Designing a nanobody against ThiS

The target was ThiS, a small bacterial sulfur carrier protein of thiamine biosynthesis, here from Pseudomonadota. The site was a patch of strands and loops mixing hydrophobic and charged side chains.

Target sequence: MRIQVNGRPREVTATTLQALLRELGYDDQKVGTALNQEFVRDKDRDSTPLQEGDAVEIVTPRQGG

Starting nanobody: QVQLVESGGGLVQAGGSLRLSCAASGSISSYPTIGWYRQAPGKQRELVAAIINGDGPLYADSVKGRFTLSRDNAKNTVYLQMNSLKPEDTAVYYCNVAGPKTYWGQGTQVTVSS

Co-folded model of the target and the binder:
Amino acid sequence: MRIQVNGRPREVTATTLQALLRELGYDDQKVGTALNQEFVRDKDRDSTPLQEGDAVEIVTPRQGG
Amino acid sequence: QVQLVESGGGLVQAGGSLRLSCAASGSISSYPTIGWYRQAPGKQRELVAAIINGDGPLYADSVKGRFTLSRDNAKNTVYLQMNSLKPEDTAVYYCNVAGPKTYWGQGTQVTVSS
């Protein structure tokens, strides 16, 4: 499916926010997430489905860069 | 109810700096989640920096090393220090707090000329 990740279009196979983090390589790292401008708690990510055209924002600690 | 007012935006040349402020009507220490978003013309609003459930600050990769989020609980104010600005940082910047309800400011325009 095609979504936006940090403002850029991306083709992904993930169907949940947690699966997306795993697909993008964030699964072992402290991250913050928002879906369509609403922050999503880490415990809610597995139950948060993605839809075509969704906007996902992923933020990480300064030193993680 | 919380009211948020952003300020500090303006026109600046590439390589310059700006400090955005977000003044809150009410105690921001009650809101463990605070963020800055931006929206450029023709683009979706994107998260730039946040403190989430007291954790952070956390940053988008596009601004790491250049932007610094901080807050001053005594002044009920959240700041975004923006250094080494680039034309692609041109956007309306919004602050936001999240808890049981989410509140947004009206936005402040930042324009970075080449």

Residues are numbered sequentially along each chain, not by an antibody scheme. Nothing was measured in a laboratory: every structure and every effect came from computational prediction. All mutations were in the binder, and each variant was compared with the best design up to that point, the parent sequence.

Variant 1 combined Pro57Thr and Tyr59Phe in CDR2. Pro57 grazed target Pro61 and Arg62, while Tyr59 lay against that arginine and made a backbone-to-backbone hydrogen bond with target Thr60. Relative to the parent sequence, the pair made a poorer predicted binder. No reliable pose emerged, so neither mutation could be singled out.

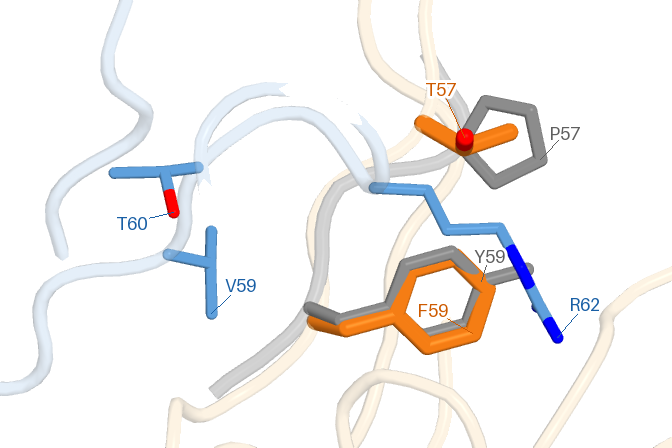
Tyr59Phe and Pro57Thr laid onto the parent pose near target Val59, Thr60 and Arg62, with old side chains gray, new ones orange and target residues blue. In every panel, a dashed line is a polar contact in that particular model; a bond that most other predictions lack is treated as absent in the text.

Variant 2 carried Asp55Gln and Leu58Lys, also in CDR2. Asp55 formed a salt bridge with target Lys30, and Leu58 rested on target Val59, Thr60 and Pro61. This variant was predicted to bind less strongly, and its placement was uncertain. Plausibly, it gave up a charge pair while putting a positive charge on a largely nonpolar surface.

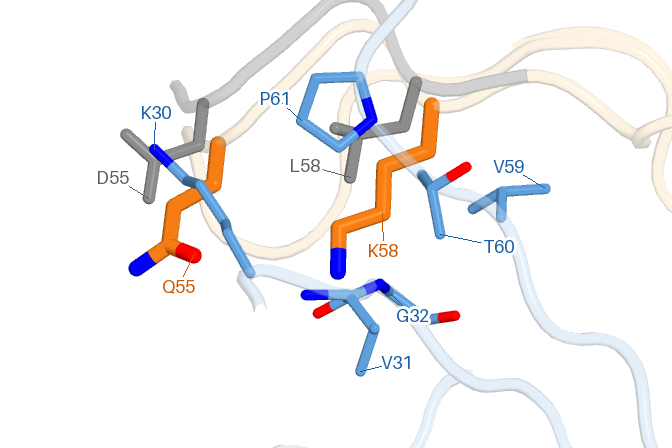
Leu58Lys and Asp55Gln laid onto the parent pose near target Lys30, Val59, Thr60 and Pro61.

Variant 3 paired Ile52Leu in CDR2 with Thr102Val in CDR3. Ile52 sat against target Gly32 and Phe39, and Thr102 brushed target Glu38. In the prediction, the mutations seemed to hurt binding. Without a trustworthy pose, the contacts offered no explanation.

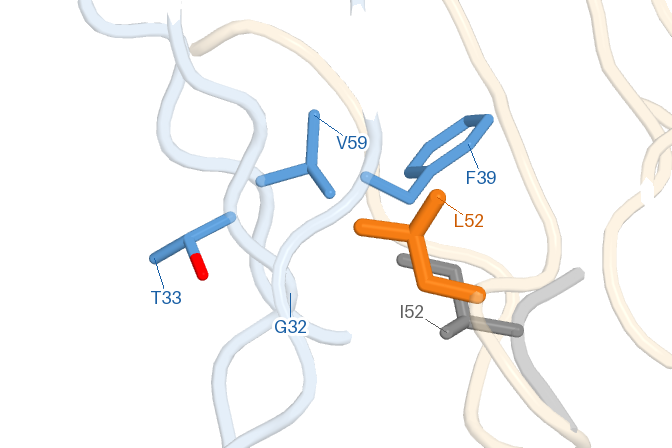
Ile52Leu laid onto the parent pose near target Gly32 and Phe39.

Variant 4 introduced Ile52Val and Tyr59Pro, at the residues touching target Gly32 and Phe39, and target Thr60 and Arg62, respectively. It was expected to lose affinity, and the model could not place it. Proline lacks an amide hydrogen and restricts the backbone, which may have disturbed the pairing with target Thr60.

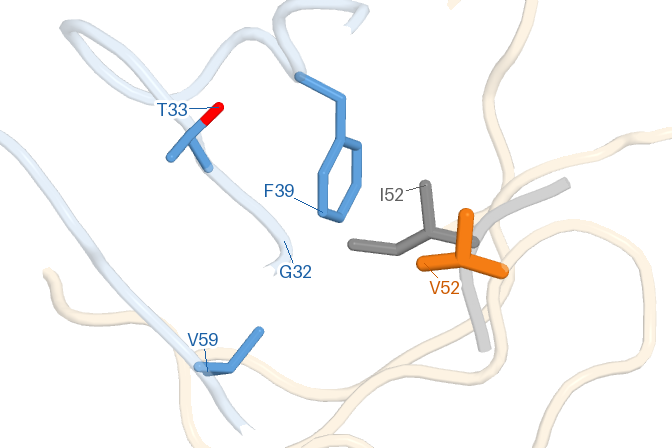
Ile52Val laid onto the parent pose near target Gly32 and Phe39.

Variant 5 brought Gly56Glu and Pro57Ala to CDR2. Gly56 had no consistent contact, and Pro57 only skimmed target Pro61 and Arg62. Together they made a better predicted binder, which became the parent sequence. Glu56 now leaned on target Pro61, while Ala57 stayed marginal. Binder Leu58 gained target Val31, although Leu47 lost a backbone hydrogen bond to target Glu57 and Ile52 eased off target Gly32. The added packing may have outweighed those losses.

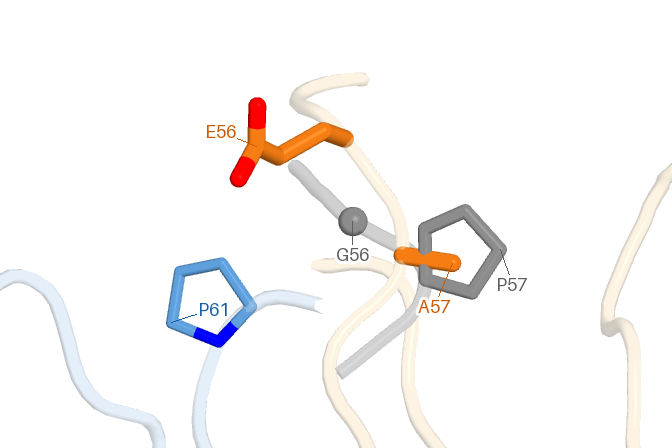
Pro57Ala and Gly56Glu beside target Pro61.

Variant 6 combined Ala57Val, Leu58Phe, Tyr59Glu and, in CDR3, Ala98Pro. The alanines had only glancing contacts, whereas Leu58 and Tyr59 covered the target from Val59 to Arg62. The variant appeared, computationally, to bind less strongly. No dependable pose was found, and changing both of those well-packed residues may have been too disruptive.

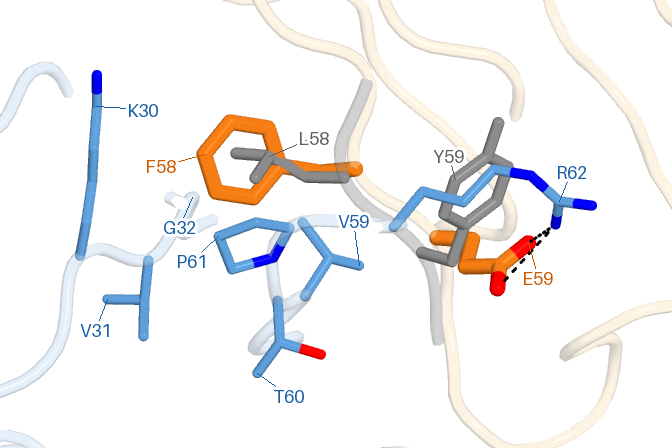
Leu58Phe and Tyr59Glu near target Val31, Val59, Thr60, Pro61 and Arg62.

Variant 7 carried Asp55Trp and Tyr59Arg, replacing the partner of target Lys30 and the ring against target Arg62. The pair seemed to hurt predicted binding badly, leaving the pose unresolved. Tryptophan cannot form the salt bridge, and the new arginine may have been repelled by the target's.

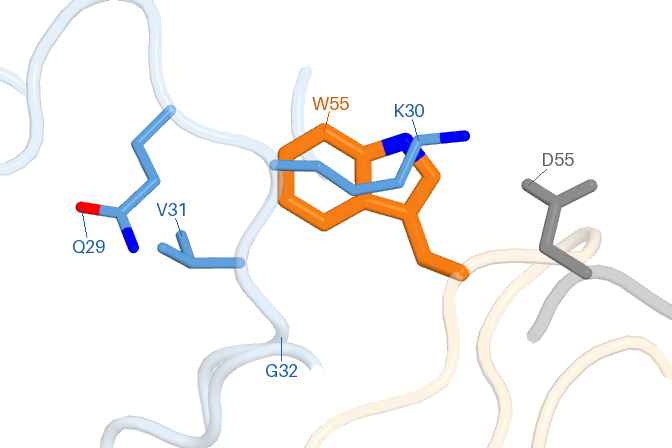
Asp55Trp laid onto the parent pose near target Gln29, Lys30 and Val31.

Variant 8 paired Tyr59Phe with Ala98Gly. Tyr59 held target Thr60 and Arg62, and Ala98 just reached target Phe39. The variant was expected to lose affinity. Phe59 kept the tyrosine's contacts, but Gly98 made no lasting contact, and binder Thr68 lost its hydrogen bond to target Arg62. Either the missing hydroxyl or a more flexible CDR3 could have been responsible.

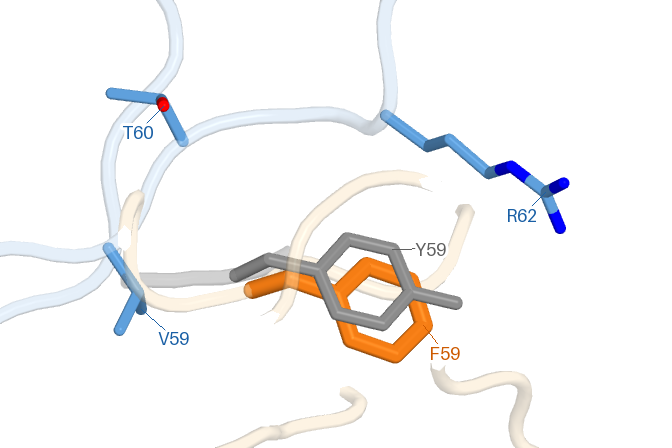
Tyr59Phe beside target Val59, Thr60 and Arg62.

Variant 9 introduced Ala50Val and Tyr59Lys in CDR2. Ala50 sat against target Phe39, and Tyr59 against target Arg62. The result was a much poorer predicted binder, with no reliable pose. Valine may have crowded the phenylalanine, while lysine would have brought like charges together.

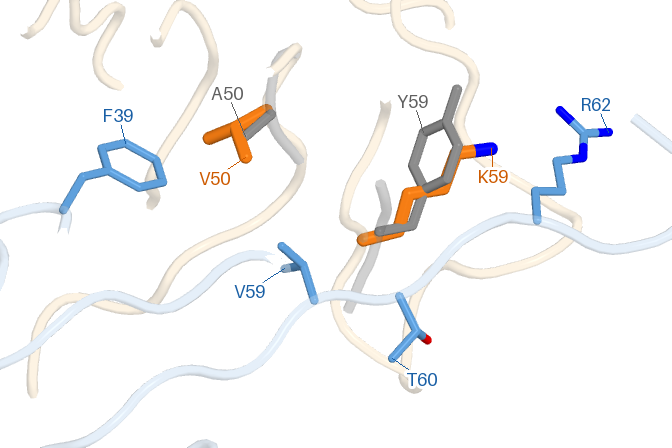
Tyr59Lys and Ala50Val laid onto the parent pose near target Phe39, Thr60 and Arg62.

Variant 10 combined Thr33Pro in CDR1 with Leu58Thr. Thr33 touched target Phe39, and Leu58 spanned target Val31, Val59, Thr60 and Pro61. It was modelled as binding far less strongly, and could not be placed with confidence. Threonine probably covered less of that patch, and proline may have distorted CDR1.

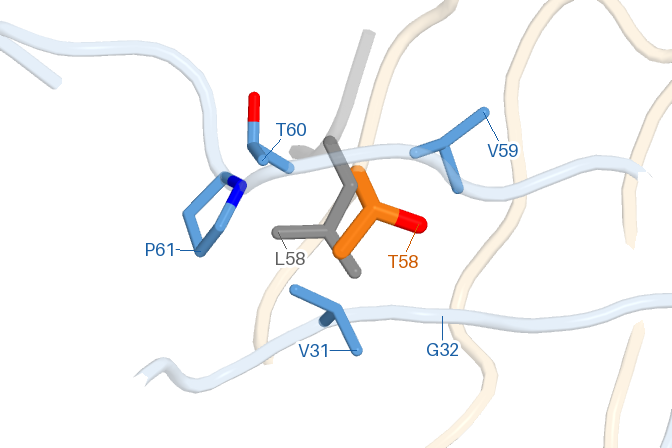
Leu58Thr near target Val31, Val59, Thr60 and Pro61.

Variant 11 carried Asp55Lys and Tyr59Ile, at the salt bridge to target Lys30 and the contact with target Thr60 and Arg62. Predicted binding suffered greatly, and the pose was uncertain. Reversing the charge likely turned attraction into repulsion, and isoleucine offered no flat ring for the target arginine.

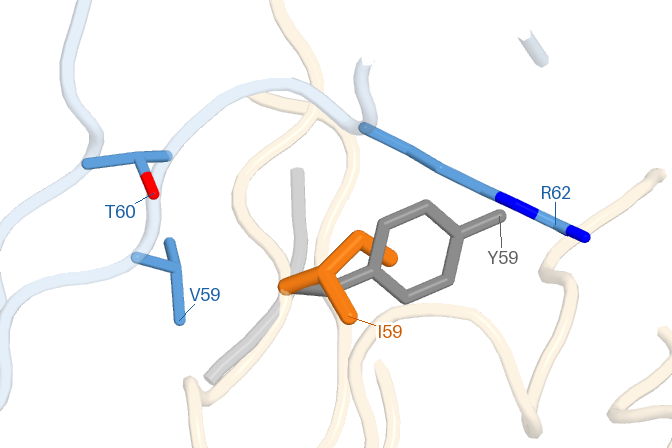
Tyr59Ile laid onto the parent pose near target Val59, Thr60 and Arg62.

Variant 12 made Leu58Ser and Tyr59Leu, changing the neighbors that covered target Val31 and Val59 through Arg62. It was expected to lose much affinity, and no convincing pose appeared. Both replacements were smaller, which probably left this surface poorly covered.

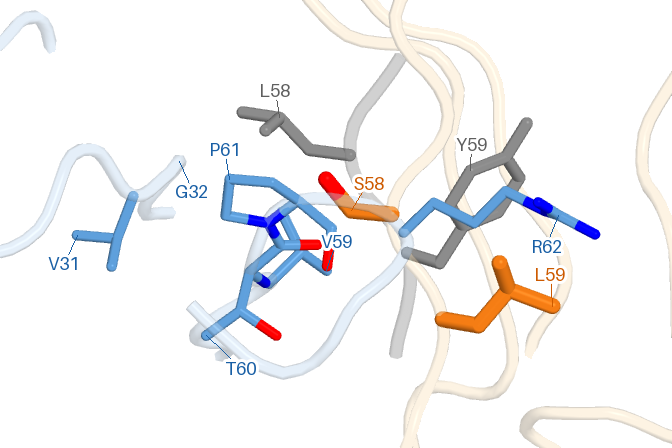
Leu58Ser and Tyr59Leu near target Val31, Val59, Thr60, Pro61 and Arg62.

Variant 13 paired Ile52Ser with Asn53Asp in CDR2. Ile52 by now only grazed target Gly32, and Asn53 had no regular partner. They made a much better predicted binder, the next parent sequence. Ser52 touched target Phe39 and made a backbone hydrogen bond with target Lys30, while Asp53 formed a salt bridge with target Arg41. Binder Pro32 also reached that arginine, Leu58 reached target Lys30, and Leu47 regained its bond to target Glu57, though binder Arg45 left target Gln37. The new charge pair, perhaps with a closer fit around the small serine, was a likely reason.

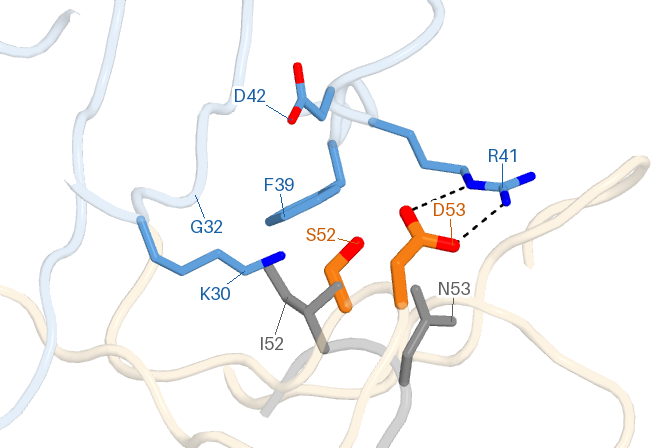
Ile52Ser and Asn53Asp near target Lys30, Gly32, Phe39 and Arg41.

Variant 14 introduced Ile34Leu in CDR1 and Ala98Gln, at positions then without stable target contacts. It was predicted to bind about as strongly as the parent sequence, and was not kept. Leu34 remained out of contact, while Gln98 lay on target Phe39 and hydrogen-bonded to its backbone. That gain may have been offset, since binder Ser52 lost its bond to target Lys30 and Leu58 lost target Val31.

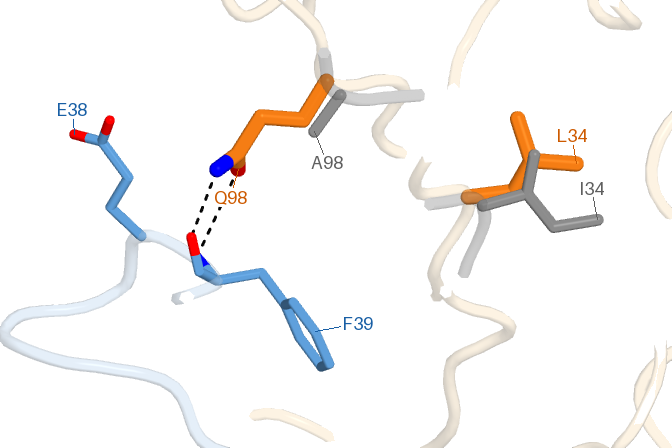
Ala98Gln and Ile34Leu, with target Glu38 and Phe39.

Variant 15 combined Ser30Leu and Thr33Val in CDR1 with Gly54Asp in CDR2 and Ala98Gln. Of the old residues, only Thr33 had a steady contact, with target Phe39. The set seemed to help predicted binding and was carried forward. Val33 touched both target Phe39 and Arg41, Asp54 formed a salt bridge with target Lys30, and Leu30 made no lasting contact. The gains at Gln98 and losses at Ser52 and Leu58 matched variant 14, suggesting that Val33 or Asp54 tipped the balance, though neither was tested alone.

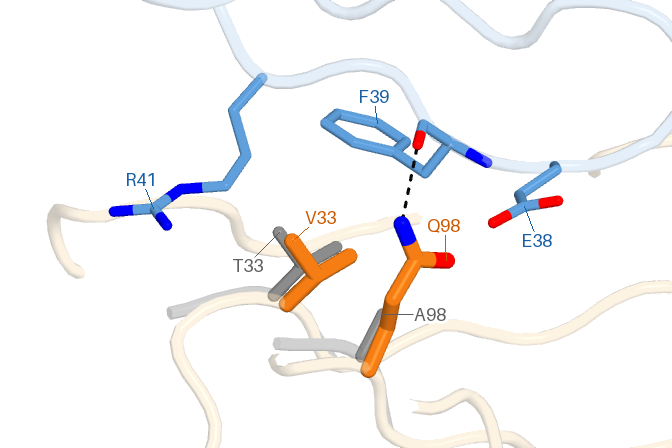
Thr33Val and Ala98Gln beside target Glu38, Phe39 and Arg41.

Variant 16 carried Ala57Pro and Thr102Ser. Ala57 skimmed target Thr60, Pro61 and Arg62, and Thr102 brushed target Glu38. It was expected to gain affinity, and became the parent sequence. Both contacts stayed faint, but binder Asp55 took over the salt bridge to target Lys30 from Asp54. The restored proline may have stiffened CDR2, although the contacts did not clearly explain the gain.

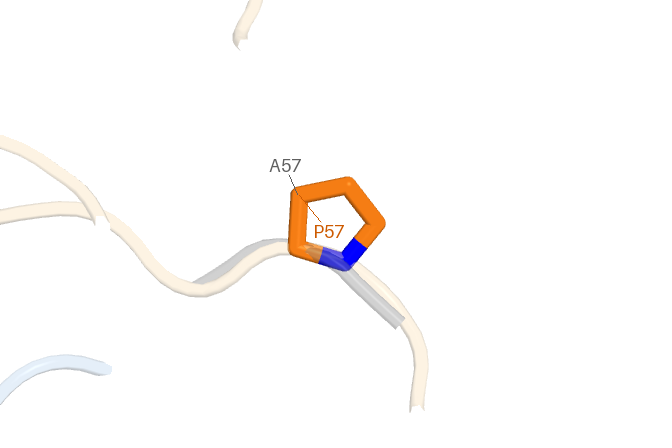
Ala57Pro, with no target residue close enough to be drawn.

Variant 17 made Asp55Pro, Pro57Leu, Leu58Arg and Tyr59Phe. The original residues engaged target Lys30 and the stretch from target Val59 to Arg62. This gave a far poorer predicted binder, without a credible pose. Removing the acid and placing arginine near target Lys30 probably both counted against it.

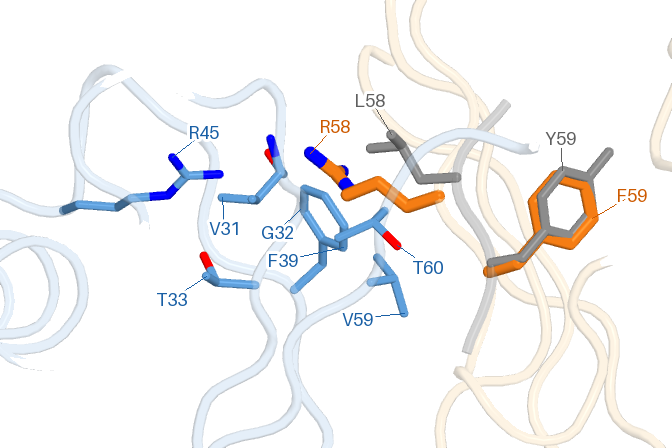
Leu58Arg and Tyr59Phe laid onto the parent pose near target Val31, Phe39, Val59 and Thr60.

Variant 18 paired Pro32Ser in CDR1 with Gln98Glu. Pro32 rested on target Arg41, and Gln98 hydrogen-bonded to the backbone of target Phe39. It was predicted to bind much less strongly. Ser32 kept the contact and added a hydrogen bond, but Glu98 only grazed target Glu38 and Phe39, and binder Leu58 lost target Lys30. Glutamate lacks glutamine's hydrogen bond donor and may have been repelled by target Glu38, though losing the rigid proline could also have mattered.

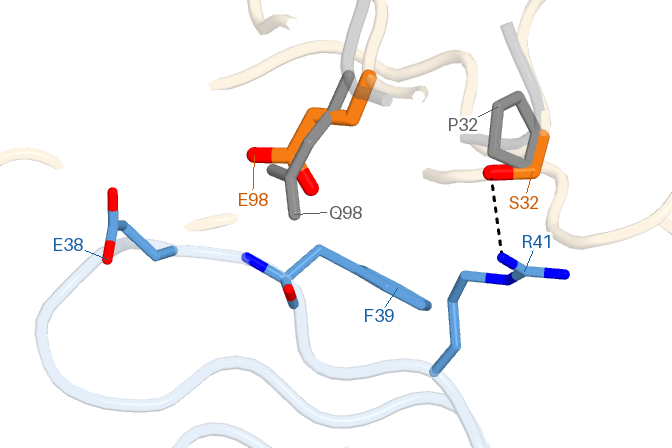
Gln98Glu and Pro32Ser near target Glu38, Phe39 and Arg41.

The best design overall was variant 16, with a confidently modelled interface and far better predicted binding than the start. It carried Ser30Leu, Thr33Val, Ile52Ser, Asn53Asp, Gly54Asp, Gly56Glu, Ala98Gln and Thr102Ser.

Final nanobody: QVQLVESGGGLVQAGGSLRLSCAASGSISLYPVIGWYRQAPGKQRELVAAISDDDEPLYADSVKGRFTLSRDNAKNTVYLQMNSLKPEDTAVYYCNVQGPKSYWGQGTQVTVSS

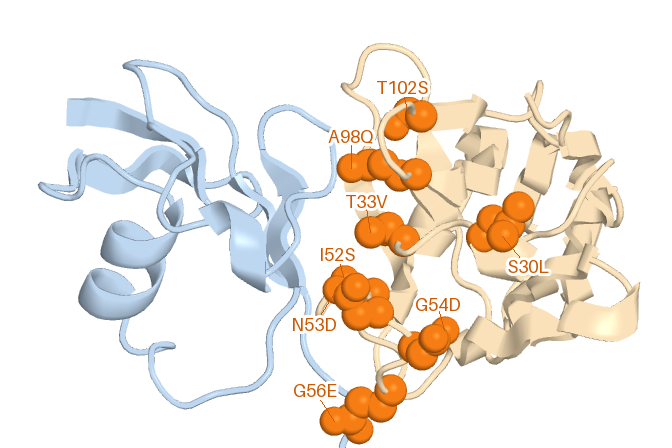
The final complex, with the target pale blue, the binder pale orange and side chains that differ from the start as orange spheres.

So what did this target want? Mutations always came in groups, so single-position preferences remain inferences. The predictions favored surrounding target Phe39 with small or aliphatic binder residues, namely Val33, Leu47, Ala50 and Ser52, while binder Tyr37 and Gln98 hydrogen-bonded to its backbone. They favored acids at binder positions 53 and 55, facing target Arg41 and Lys30. Along target Val59 to Arg62, they favored the binder's hydrophobic Leu58 and aromatic Tyr59, supported by Glu56 and the framework's Lys64 and Thr68. Every variant that replaced Asp55, Leu58 or Tyr59 fared worse in prediction. The changes to avoid, on this evidence, were positive charge at those three positions, smaller polar residues at 58 and, more tentatively, an acid at 98 beside target Glu38.